Scientist: The binder covers a strand edge and neighbouring helices on a ketoreductase (KR) domain-containing protein from Eurotiomycetidae.

The target sequence is: MRFAVSGNAAFTGGAGMLALASARALLEHGLAGLALLDLPAALEKGDSAITTLRQDFPAAKIVTFPCDVTDAQGMNTIAQQVRDQLGSVNILCCFAGMVNCVAAEDLAIEQWRRVIDVNTTGSWIAAQAFGRYHPCHLFPER

The starting minibinder, 74 residues long, is: DDKFIVIFFNREKIEKVIKLYKKAKKKGGKISEKEREKLKKLFKDSISVKEYDDDSDVVEAILEILFEVVELLA

How do they fit together?

Colleague: Every structure and outcome here is computed, with nothing measured in a laboratory. The binder's first strand pairs with the backbone of target Asn90, Leu92 and Cys94. Its third helix lies against target Phe3 and the helical surface from Leu18 to His29.

Scientist: With that as the working design, what does Phe4→Met + Val6→Leu do?

Colleague: It is expected to leave affinity about the same. Binder Phe4, just before the first strand, touches target Val89, Asn90, Leu92, Phe130 and Gly131. Methionine keeps Asn90 and Phe130 and adds His134, while leucine retains valine's contact with target Leu92. Both sites stay hydrophobic, which may explain the tolerance. Neither substitution is kept.

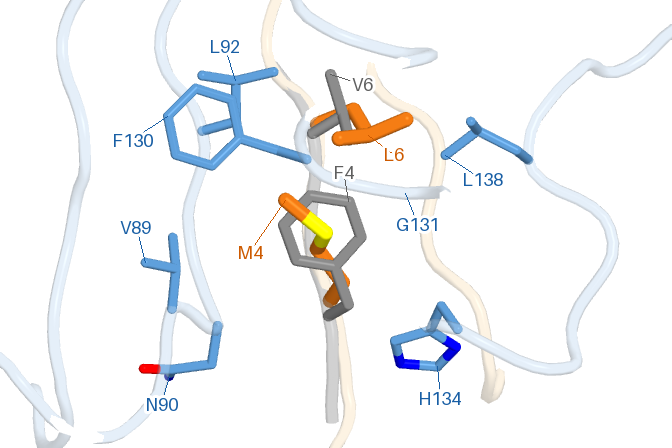
Phe4→Met + Val6→Leu, with old side chains gray, new ones orange and target residues, including Leu92 and Phe130, blue. These views use one predicted model apiece and draw its polar contacts as dashes; only those that persist from model to model count as bonds in the text.

Scientist: And Ile5→Leu + Leu66→Thr?

Colleague: Predicted affinity hardly moves. Binder position 5 still pairs with target Asn90 and Leu92 through backbone hydrogen bonds, which either residue can supply. In the third helix, the smaller threonine nearly loses leucine's contact with target Ser22. The starting design stays.

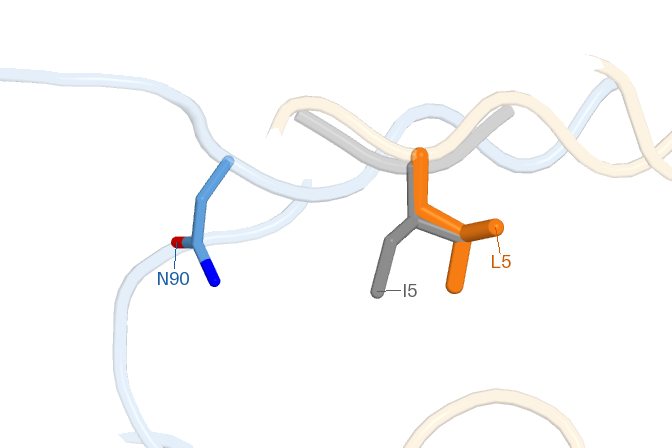
Ile5→Leu beside target Asn90.

Scientist: What about Phe4→Lys + Ala61→Leu?

Colleague: Affinity is expected to stay level, so neither is adopted. Lysine trades the ring's packing for hydrogen bonds to the backbone of target Val89 and Phe130. Leucine extends alanine's contact with target Phe3 to Ala4 and Val5, but binder Glu64 and Ile65 lose Phe3. Gains and losses may cancel.

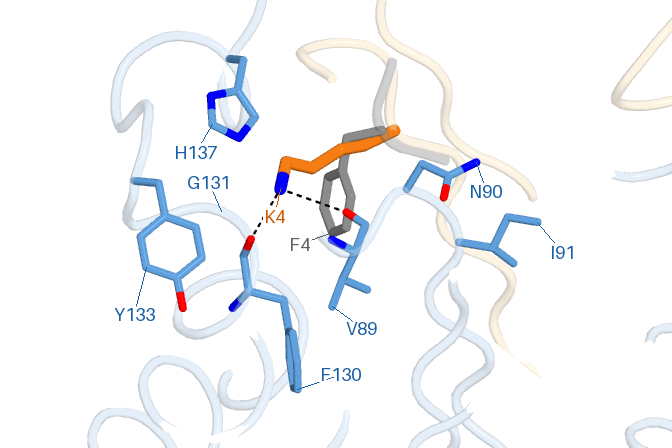
Phe4→Lys near target Val89 and Phe130.

Scientist: How does Lys3→Tyr + Ala61→Asn fare?

Colleague: This pair is expected to enhance affinity. Lysine, in the binder's opening loop, only grazes target Asn90. Tyrosine rests against target Asn90 and Ile91, hydrogen-bonds to the Ser6 backbone, and bonds to Asn90 through its own backbone. Asparagine keeps alanine's contact with target Phe3. The binder also shifts, its Asp1 bonding to target Asn90 and its Ile5 meeting Ile91. A better-anchored loop is a plausible cause, though neither substitution is isolated. Both enter the working design.

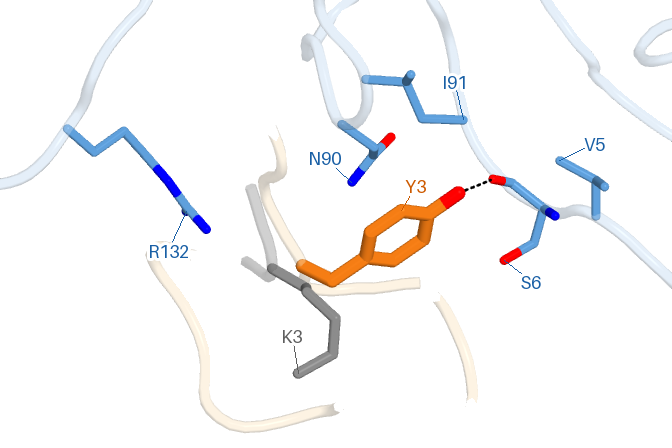
Lys3→Tyr with target Ser6, Asn90 and Ile91.

Scientist: From there, what of Phe8→His + Phe9→Leu?

Colleague: No real change in affinity is predicted, and neither is kept. These strand positions retain their neighbours: target Cys94 and Ser123 for histidine, Cys93 and Phe95 for leucine. Histidine adds a hydrogen bond to Ser123, without evident benefit to the pair.

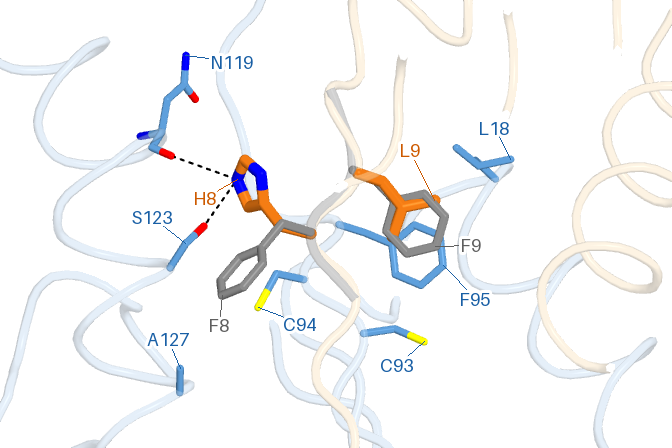
Phe8→His + Phe9→Leu near target Cys93, Cys94, Phe95 and Ser123.

Scientist: And Asp1→Ile + Asp53→Phe?

Colleague: That is expected to reduce affinity. Binder loop residue Asp53 has a salt bridge to target Arg132 and a hydrogen bond to Tyr133. Phenylalanine can make neither and touches target Cys136 instead. Isoleucine exchanges Asp1's backbone bond to target Asn90 for packing against Ser6 and Asn90. The lost polar bonds may outweigh the new packing, and the pair is dropped.

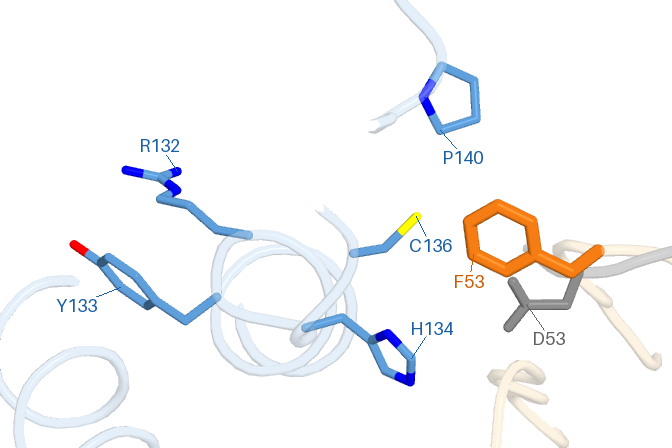
Asp53→Phe near target Arg132, Tyr133 and Cys136.

Scientist: What happens with Tyr3→Phe + Ile5→Val?

Colleague: Affinity is expected to hold steady. Phenylalanine loses tyrosine's bond to target Ser6 but still lies against Asn90 and Ile91, suggesting the hydroxyl is dispensable. Valine, branched like isoleucine, preserves the strand pairing and the contact with target Ile91. The working design stands.

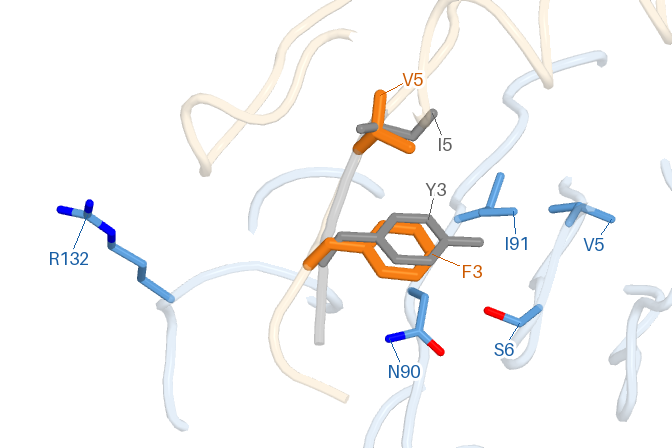
Tyr3→Phe + Ile5→Val beside target Ser6, Asn90 and Ile91.

Scientist: And Phe9→Met + Glu12→Arg?

Colleague: Predicted affinity is similar, so neither carries forward. Methionine keeps the backbone bond to target Cys94 and the contact with Phe95, but loses Cys93. Glu12, in the binder's first helix, only brushes target Asn100, and arginine finds no lasting partner, so the charge there probably matters little.

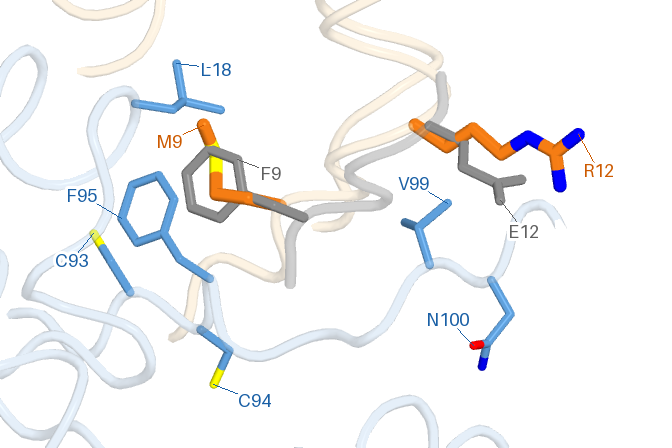
Phe9→Met + Glu12→Arg near target Cys93, Phe95 and Asn100.

Scientist: What does Asp2→Glu + Ile5→Lys give?

Colleague: Little change in expected affinity, and neither is retained. Glutamate loses Asp2's salt bridge to target Arg132, while lysine keeps the strand pairing but gives up target Ile91. New contacts elsewhere, including binder Arg11 with target Val99, may compensate.

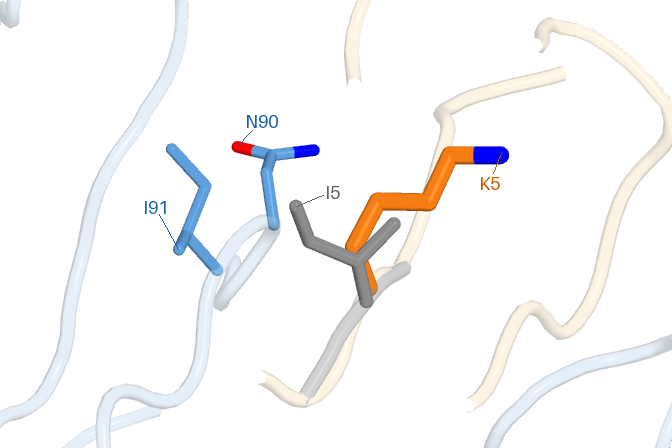
Ile5→Lys beside target Asn90 and Ile91.

Scientist: How about Tyr52→Asp + Leu66→His?

Colleague: This design is predicted to bind about as well as the working design, which stays. Binder loop position 52 moves from target Tyr133 to Cys136. Histidine keeps leucine's contact with target Ser22, hydrogen-bonds to it and reaches Leu26, so a polar ring seems to fit there.

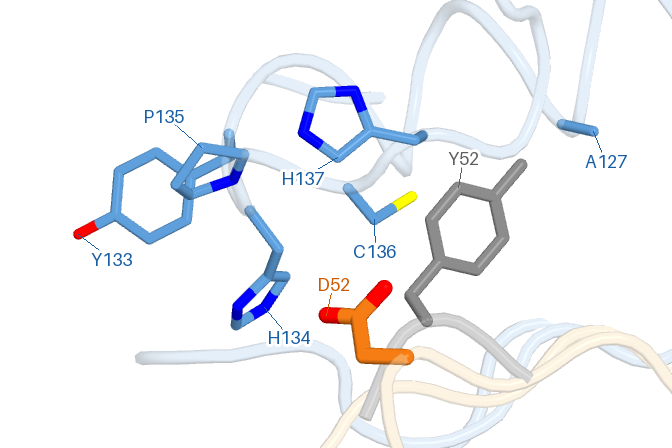
Tyr52→Asp near target Tyr133 and Cys136.

Scientist: And Ile14→Ala + Lys50→Tyr?

Colleague: Together they are expected to reduce affinity, and both are discarded. Ile14, in the binder's first helix, sits against target Leu18, which alanine scarcely reaches. In the second strand, tyrosine swaps lysine's faint contact with target Cys136 for packing against Leu138. Losing the hydrophobic contact with Leu18 could explain the decline, but the tyrosine may contribute.

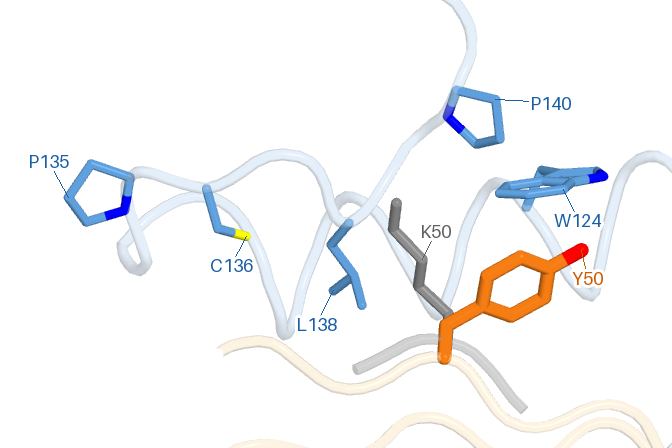
Lys50→Tyr near target Cys136 and Leu138.

Scientist: What follows from Phe4→Val + Tyr52→Gln?

Colleague: The pair is expected to reduce affinity and is set aside. Valine keeps most of phenylalanine's neighbours, losing target Phe130 and gaining Ile91, while glutamine largely loses target Tyr133. Binder Asp1 and Tyr3 also lose their bonds to target Asn90, and Tyr3 its bond to Ser6. Since earlier designs tolerate methionine and lysine at position 4, the disturbed loop seems a likelier cause than the missing ring alone.

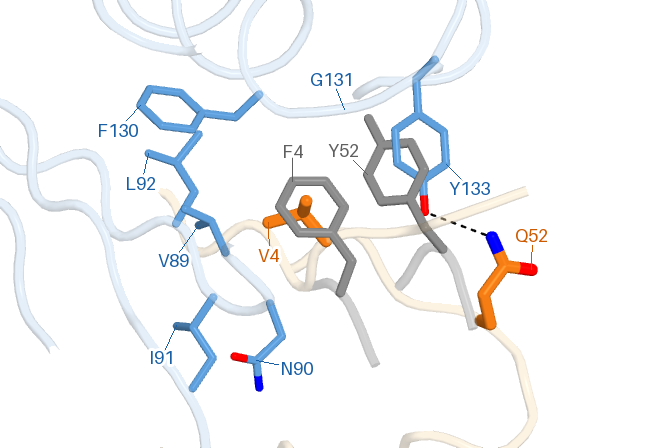
Phe4→Val + Tyr52→Gln with target Asn90, Phe130 and Tyr133.

Scientist: And Tyr52→Gln + Glu68→Val?

Colleague: Here affinity is expected to be essentially unchanged, and neither is kept. Glutamine touches target His137 in place of Tyr133, and valine loses glutamate's marginal contacts with target Phe3 and His29. This points toward Phe4→Val as the previous design's liability, without proving it.

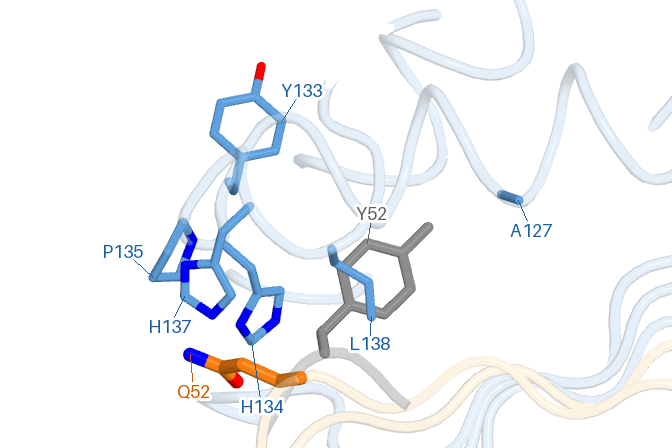
Tyr52→Gln near target Tyr133 and His137.

Scientist: What about Lys50→Met + Asn61→Asp?

Colleague: Modelled affinity stays much the same, as does target Phe3's contact with position 61, where aspartate resembles asparagine in shape. Methionine leaves the fringe of target Cys136 to lie against Trp124, a hydrophobic contact that brings the pair no clear gain. Neither is adopted.

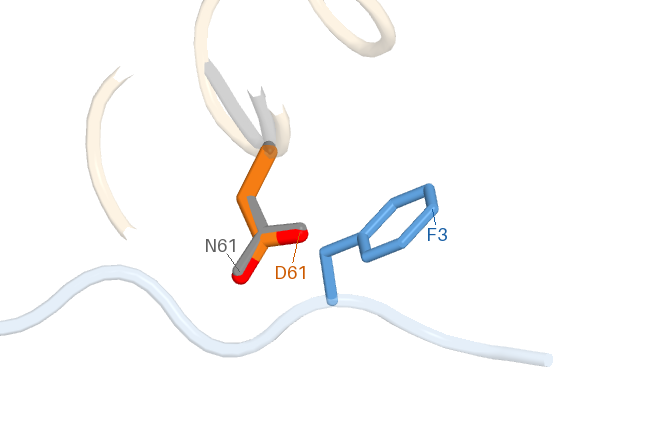
Asn61→Asp beside target Phe3.

Scientist: And Tyr3→Arg + Phe8→Ile?

Colleague: They are expected to have little effect on affinity, so the working design holds. Arginine loses tyrosine's packing but keeps the hydrogen bonds to target Ser6 and Asn90 and also bonds to the Ser6 side chain, perhaps offsetting the loss. Isoleucine covers target Cys94 and Ser123 as phenylalanine does.

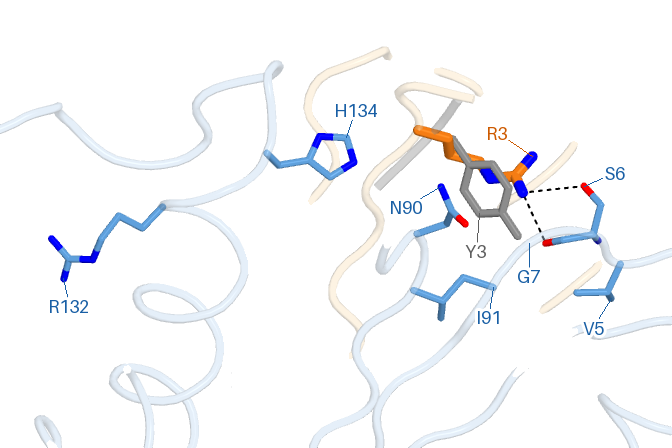
Tyr3→Arg near target Ser6, Asn90 and Ile91.

Scientist: What does Val6→Thr + Val69→Ala do?

Colleague: It is expected to enhance affinity, and both substitutions are kept. Threonine, shaped much like valine, still touches target Leu92. At position 69, valine contacts target Ala21, whereas alanine meets both Ala21 and Ser22. Binder Ile65 gains target Val5 and binder Leu66 gains target Leu26, although binder Glu68 nears the like-charged target Glu28. The smaller side chain may let the helix settle closer, but the two substitutions' effects cannot be separated.

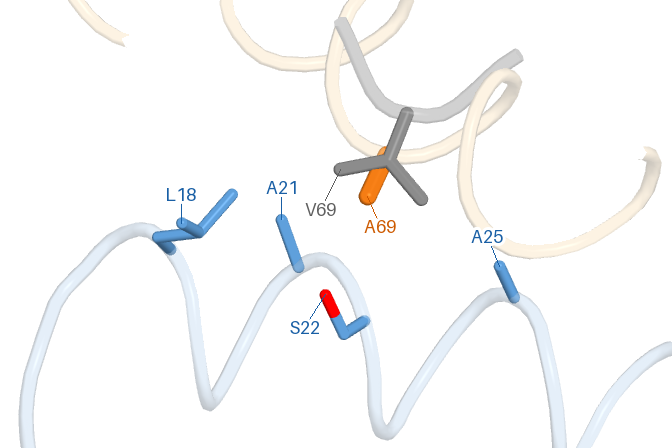
Val69→Ala facing target Ala21 and Ser22.

Scientist: Which design is best overall?

Colleague: The one carrying Lys3→Tyr + Val6→Thr + Ala61→Asn + Val69→Ala, a combination expected to enhance affinity greatly over the start.

Its sequence is: DDYFITIFFNREKIEKVIKLYKKAKKKGGKISEKEREKLKKLFKDSISVKEYDDDSDVVENILEILFEAVELLA

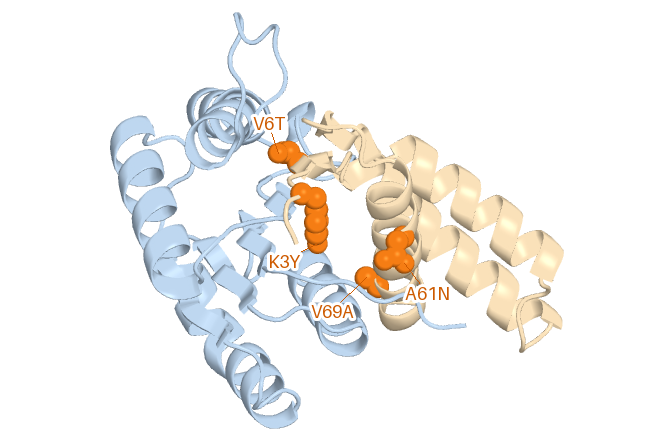
The final complex, with the target pale blue, the binder pale orange and the substituted side chains as orange spheres.

Scientist: So what does this target want from a binder?

Colleague: The predictions favor a strand whose positions 5 and 7 pair with the backbone of target Asn90, Leu92 and Cys94, with some freedom in the side chains at 5, 6, 8 and 9. Ahead of it, they favor a residue such as tyrosine at binder position 3, able to pack or hydrogen-bond around target Ser6, Asn90 and Ile91. Along the binder's third helix, hydrophobic Ile62, Ile65 and Leu73 carry much of the packing, with asparagine at 61 and a small alanine at 69 facing target Ala21 and Ser22.

They also favor keeping a bulky hydrophobic residue at binder position 14 against target Leu18, and an acidic one at 53 beside target Arg132. Alanine at 14, phenylalanine at 53 and valine at 4 look best avoided, though each warning comes from a paired substitution.